# Shaping a minibinder for an iron-only hydrogenase system regulator

The target is the iron-only hydrogenase system regulator from Anaerotruncus colihominis. Its binding site is a largely hydrophobic face of beta strands, bordered by a helix and a loop.

Target sequence: MDTRIALIGIIVEEPSAADRINAVLHEYAPYIVGRMGIPYRQKEVCIISVVIDAPGDLISALSGKLGMLGGVSIKTVYSKVPAGKDPGACAG

The starting minibinder has 63 residues and meets this face with its first and third helices.

Starting design: SSEKLVEGHFKMMAIMAKILENGGPTEETMEEFRELFEEVAEEDEELGERFREFARRFLRLFS

Predicted starting complex, target first:
């Protein structure tokens, strides 16, 4: 029930990794809100952005699977986590 | 050019990251999107439409 929004930036440094990336993303298709890929032909890389809305553990699993692929670099940005229960509490 | 489109893609991700960290869009980030979409559309009209649609889906998550 509780989900988070995340942006996953994927740099495909080896063209041969594209099929493996797509297979991993397909596993998470129900949670993927949108994705966009831009080829960078001069450097023979591809840049993929994925927006996902899913439970945090599931987002972490996807990021981990992508990060384990050879020839791929990723970075994941999560939505702001709801504040814990103690902002300013100690001041009172 | 391919470099300009790639740069645009990174700018889009940076704007989206700001929105995620803020917990929603602001007037500033919405203006940044508008300027970005115009820049990309000048380079590639079809890709500009794809940038807009991607951003729209993302923004709906905050409505």
């Amino acid at each position: 029930m509780d989900t988070r929004i995340a942006l996953i930036g994927i740099i495909v440094e080896e063209p041969s990794a594209a099929d493996r990336i797509n297979a991993v993303l397909h596993e998470y298709a129900p949670y993927i809100v949108g994705r966009m890929g831009i080829p960078y032909r001069q450097k023979e890389v591809c840049i993929i952005s994925v927006v996902i809305d899913a439970p945090g553990d599931l987002i972490s699993a996807l990021s981990g699977k992508l990060g384990m692929l050879g020839g791929v670099s990723i970075k994941t940005v999560y939505s702001k986590v709801p504040a814990g229960k103690d902002p300013g509490a100690c001041a009172g | 050019s391919s470099e300009k489109l790639v740069e645009g893609h990174f700018k889009m991700m940076a704007i989206m990251a700001k929105i995620l960290e803020n917990g929603g869009p602001t007037e500033e980030t919405m203006e940044e999107f508008r300027e970005l979409f115009e820049e990309v559309a000048e380079e590639d009209e079809e890709l500009g439409e794809r940038f807009r649609e991607f951003a729209r889906r993302f923004l709906r998550l905050f409505s």

All structures and binding outcomes here are computed, and none is measured in a laboratory. Each candidate is built on the running best and compared with it. Residues belong to the binder unless marked as the target's.

## Both helices against the strands

Q: What do E7K and F51M do?

A: Together they are predicted to improve binding, and both carry forward. Position 7 has no lasting target contact in either form. The slimmer M51 keeps target M36 but gives up target I38, while H9 trades target I48 for M36. Repacking around that methionine may help, though neither substitution is tested alone.

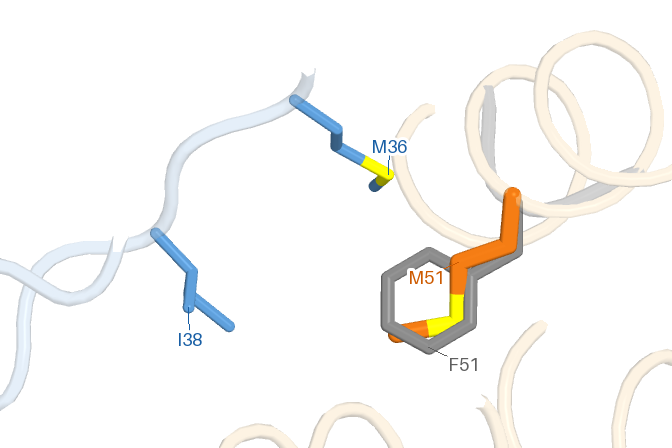
F51M beside target M36 and I38, with the old side chain gray, the new one orange and target residues blue. These views use one predicted model apiece and draw its polar contacts as dashes; the description keeps to bonds found in a majority of the models.

Q: How do V6P and L20M fare?

A: They come out far behind in the prediction. P6 loses valine's contact with target Y40, and proline tends to disrupt helices. M20 still lies against target I5, L7 and V77, but its backbone hydrogen bond to target K80 is gone. Either loss could matter.

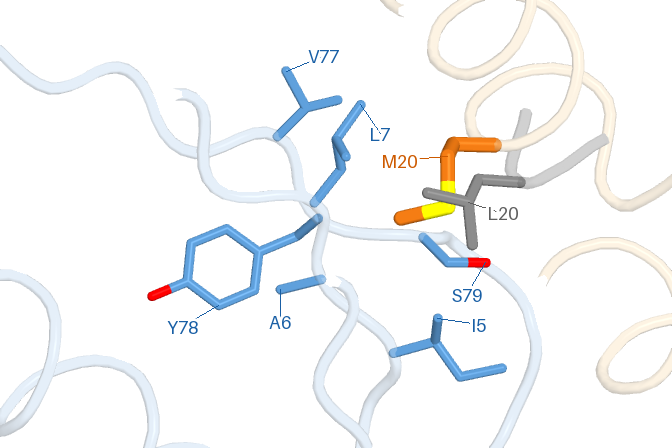
L20M among target I5, L7, V77 and S79.

Q: What about E3D and E21Q?

A: Predicted affinity holds about steady, and neither is kept. The shorter D3 exchanges packing against target Q42 for a hydrogen bond to target Y40. Where E21 grazes target K80, the neutral Q21 rests on target V77.

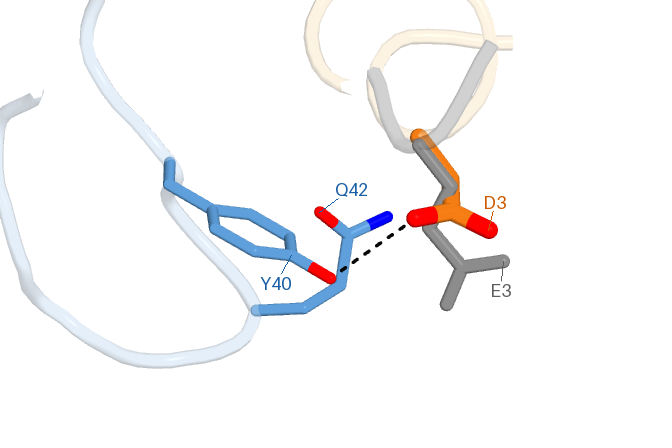
E3D near target Y40 and Q42.

Q: What happens with E3R and L61P?

A: The modelled interaction gets much weaker. R3 reverses the charge and lets go of target Q42. P61 keeps target I5 but loses target V33, and may also distort the end of helix 3.

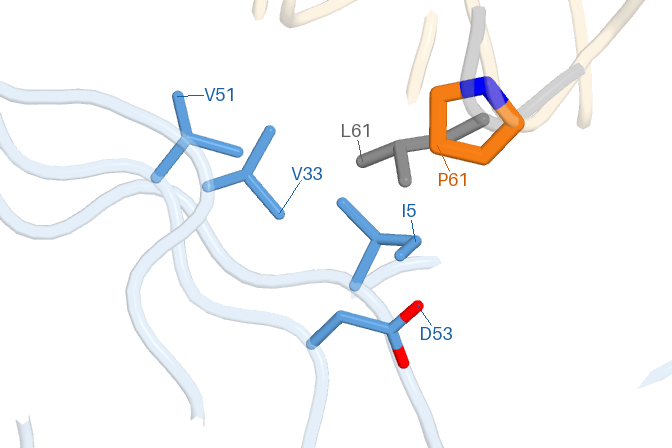
L61P beside target I5 and V33.

Q: And L61I alone?

A: It scores below the running best. Both isomers touch target I5 and V33, so the contacts do not explain the drop. Isoleucine's branching next to the backbone may suit this helix less well.

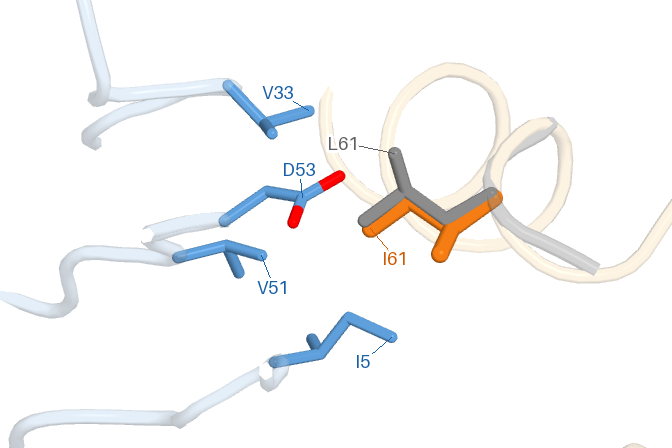
L61I beside target I5 and V33.

## Along helix 1

Q: What follows from V6L and L20F?

A: Predicted affinity decreases sharply. In the running best, V6 meets target Y40 and L20 nestles among target I5, L7, V77 and S79. The candidate cannot be placed reliably, so crowding by the larger side chains is only a guess.

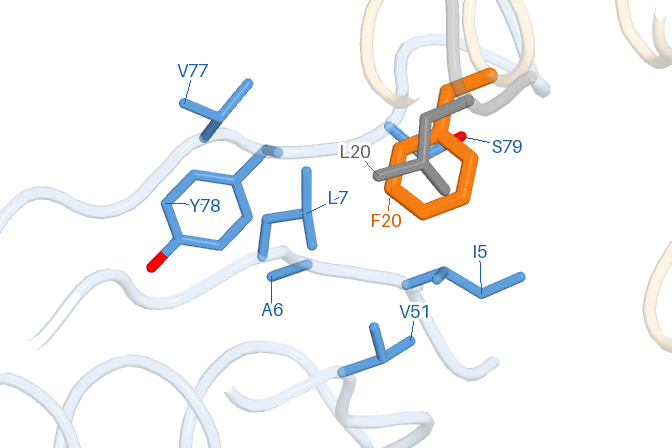
L20F with target I5, L7, V77 and S79.

Q: How does M13Q compare?

A: It comes out ahead in the prediction and joins the running best. Glutamine preserves methionine's packing against target L7, and its amide adds a hydrogen bond to target S49. Engaging this serine in the middle of the site plausibly supplies the gain.

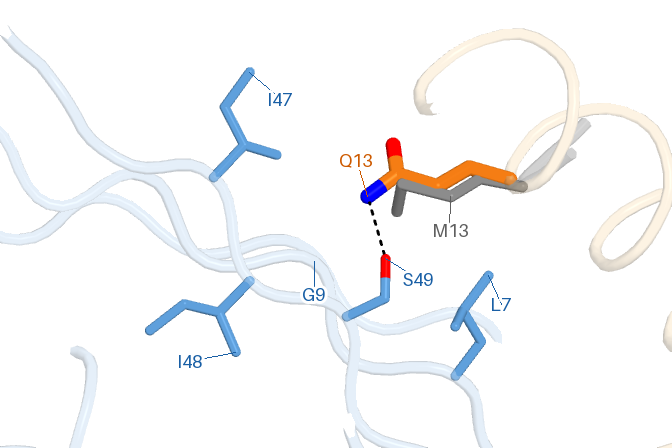
M13Q near target L7 and S49.

Q: What do L20R and L47T bring?

A: They are predicted to impair binding severely, leaving no dependable model of the complex. Arginine puts a charge where L20 occupies a mostly nonpolar patch, and threonine shortens a side chain that rests on target M36. Both could cost hydrophobic packing.

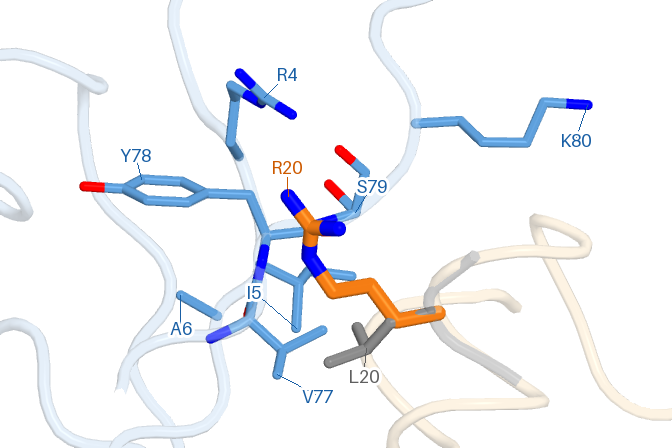
L20R, with the variant laid onto the earlier design's pose, near target I5, V77 and K80.

Q: Does E21A change anything?

A: The prediction is essentially level, so E21 stays. Glutamate only brushes target V77 and K80, and alanine just the latter. Nearby, L20 gains target Y78 and N22 gains a backbone hydrogen bond with target K80, while A17 loses target V77. The glutamate side chain appears dispensable.

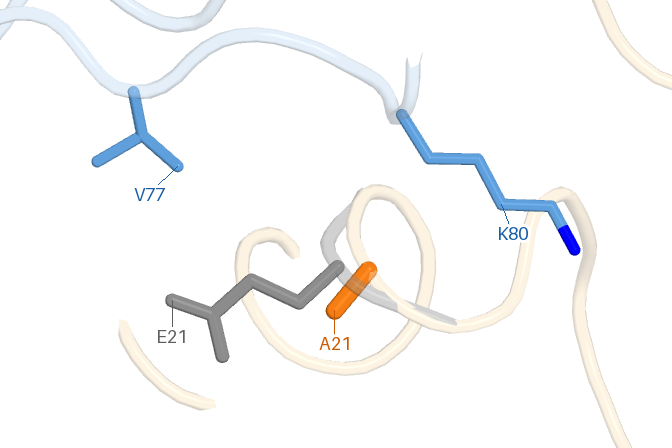
E21A near target V77 and K80.

Q: How about S2N with H9F?

A: The modelled interaction gets stronger, and both are kept. S2 only skims the target, whereas N2 hydrogen-bonds to the backbone of target P39 and R41 and leans on the latter. F9 gives up histidine's hydrogen bond to target S49 but extends its packing from target M36 and I38 to G37, I47 and S49. Elsewhere, E3 gains target Q42, R50 gains target M36, and Q13 loses target L7. The polar anchor, the broader nonpolar cover or both may be responsible.

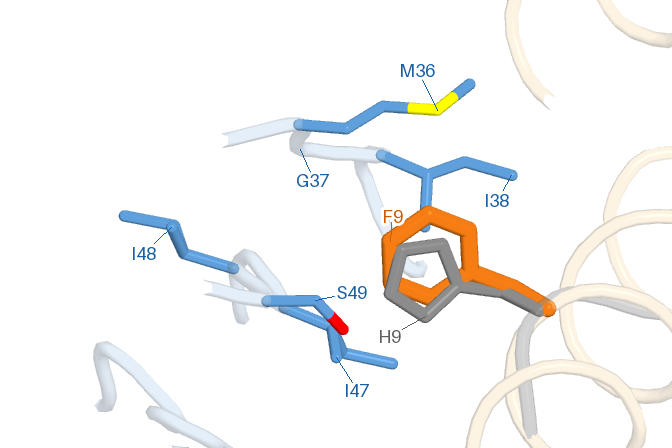
H9F against target M36, G37, I38, I47 and S49.

## Helix 3 and its neighbours on helix 1

Q: What does L61K do?

A: Predicted binding stays about the same, and L61 remains. Lysine's hydrocarbon stem retains target I5 and V33, while its charged tip forms a salt bridge with target D53. The cost of shedding water may offset that pairing.

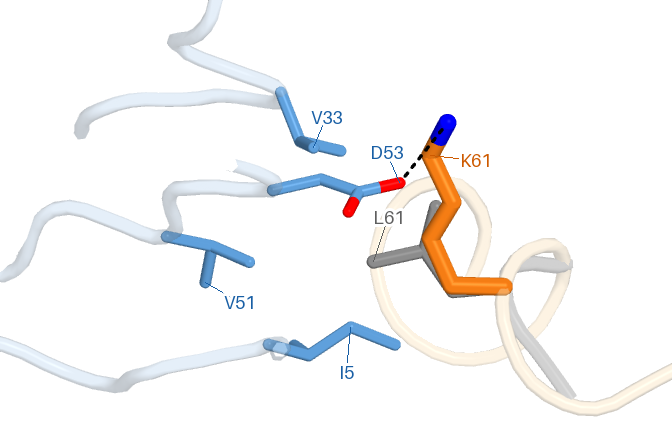
L61K with target I5, V33 and D53.

Q: And F62Y?

A: It scores level with the running best and is not adopted. Either ring lies against target I5, and the added hydroxyl finds no hydrogen-bonding partner on the target.

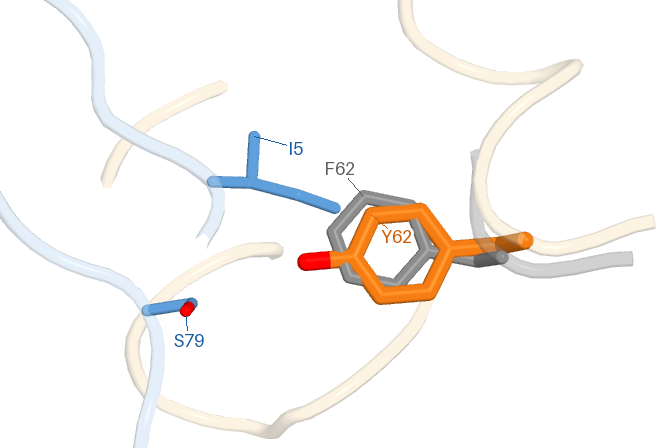
F62Y near target I5 and S79.

Q: What comes of E21Y and F54N?

A: The pair scores far below the running best. F54 spans target G34, R35, M36, S49 and V51, but the small, polar N54 reaches only target M36. Position 21 remains marginal, making the lost ring the likelier cause.

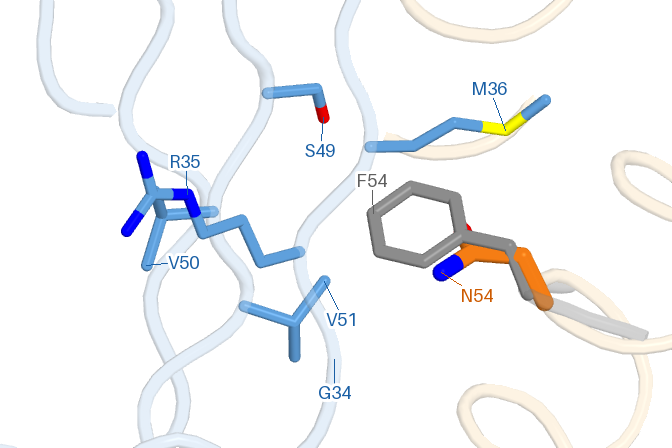
F54N over target G34, R35, M36, S49 and V51.

Q: How does Q13L fare?

A: Predicted affinity is about unchanged, so Q13 stays. Leucine replaces the hydrogen bond with packing against target L7 and S49. Meanwhile V6 gains target I38, F9 loses target G37, and L20 loses target A6. Nonpolar contact with the serine apparently serves about as well as polar contact.

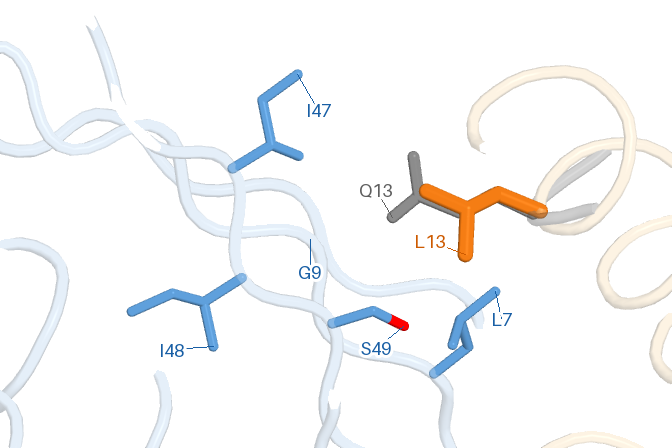
Q13L near target L7 and S49.

Q: What about L5Y with L20F?

A: This candidate falls far behind in the prediction, with no trustworthy binding geometry. The original L5 hardly reaches target I38, whereas L20 is closely surrounded. Since both candidates carrying F20 fare badly, the ring may be too bulky there, though it is never tried alone.

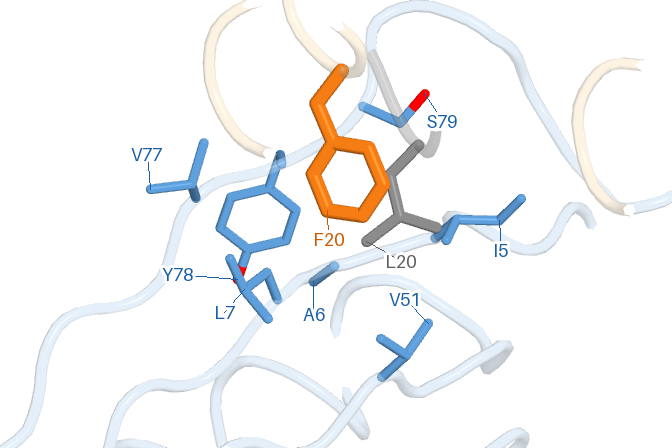
L20F with target I5, A6, L7, V77 and Y78.

Q: What do F54I and L61V do?

A: Predicted affinity decreases steeply. Of the ring's partners, I54 retains only target M36. The shorter V61 loses target V33, and Q13 loses its hydrogen bond to target S49. These smaller, branched side chains seem to leave the strands poorly covered.

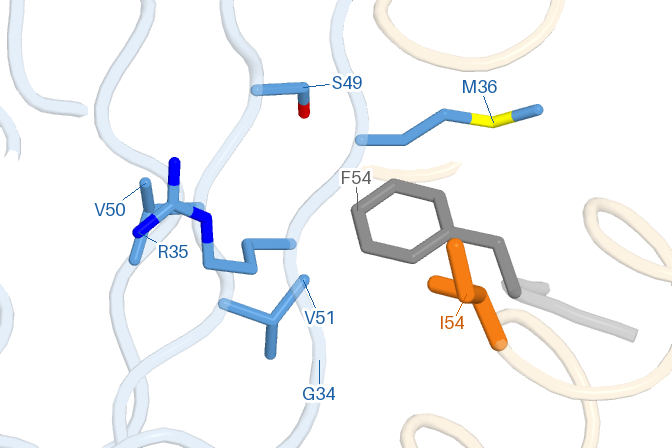
F54I over target G34, M36, S49 and V51.

Q: How do F54A and L61N compare?

A: They are predicted to impair binding greatly, and the binder's placement becomes uncertain. Alanine removes the ring covering the central strands, while asparagine puts a polar group where leucine meets target I5 and V33. Lost hydrophobic contact is a reasonable inference.

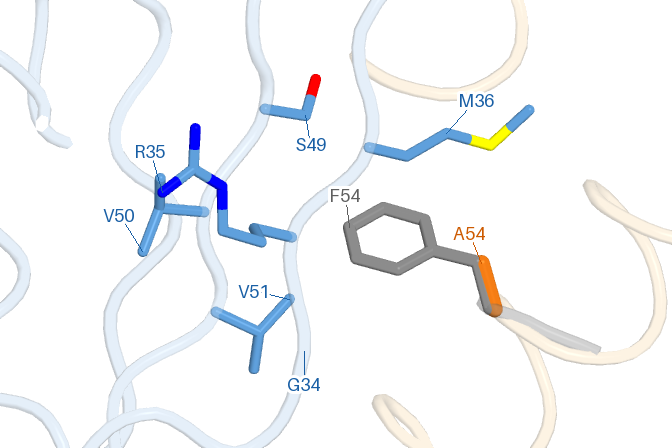
F54A, with the variant laid onto the earlier design's pose, over target G34, M36 and V51.

Q: What happens with E21Y and F54I?

A: The modelled interaction gets far weaker. Y21 now rests against target K80, but I54 again touches only target M36, and L47 loses its contact with that residue. The missing ring is again the likeliest explanation.

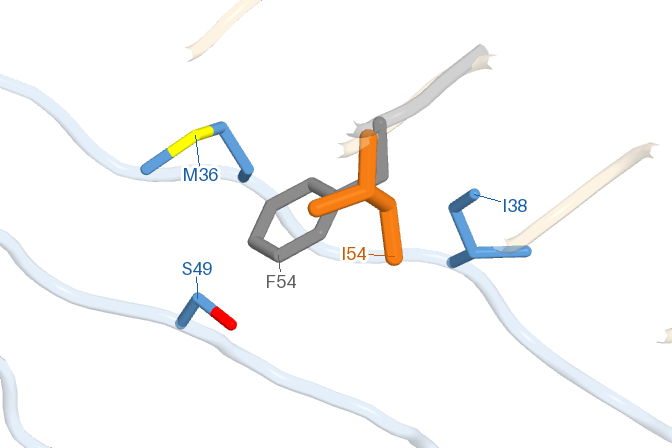
F54I, with the old binder laid onto the new pose, near target M36, I38 and S49.

## The whole interface

The overall best design carries S2N, E7K, H9F, M13Q and F51M. It comes out far ahead of the start in the prediction, with a confidently modelled interface.

Final design: SNEKLVKGFFKMQAIMAKILENGGPTEETMEEFRELFEEVAEEDEELGERMREFARRFLRLFS

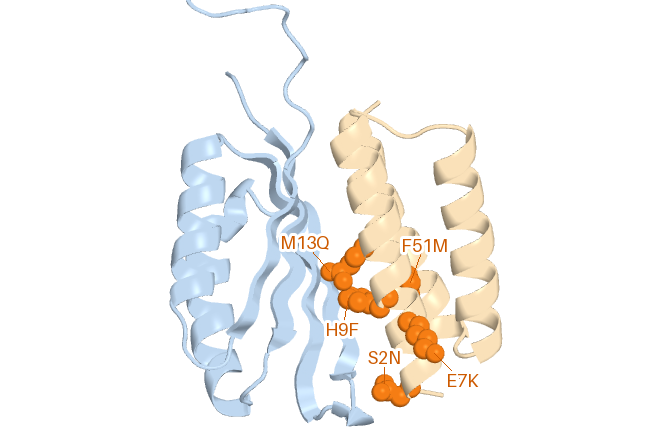
The final complex, with the target pale blue, the binder pale orange and side chains that differ from the start as orange spheres.

The predictions favor broad hydrophobic cover of the strands. Leucine at 20 fits among target I5, L7 and V77, with a backbone hydrogen bond to target K80. Phenylalanine at 54 bridges target M36 and V51. Every candidate replacing either falls far behind, although each also carries another substitution.

On helix 1, the predictions favor an aromatic F9 together with a hydrogen-bonding N2, and glutamine or leucine at 13 to reach target S49. Position 61 accepts leucine or lysine, position 62 takes phenylalanine or tyrosine, and position 21 tolerates alanine.

The modelled results argue against prolines in these helices, bulky or charged residues at 20, smaller nonaromatic residues at 54, and branching next to the backbone at 61.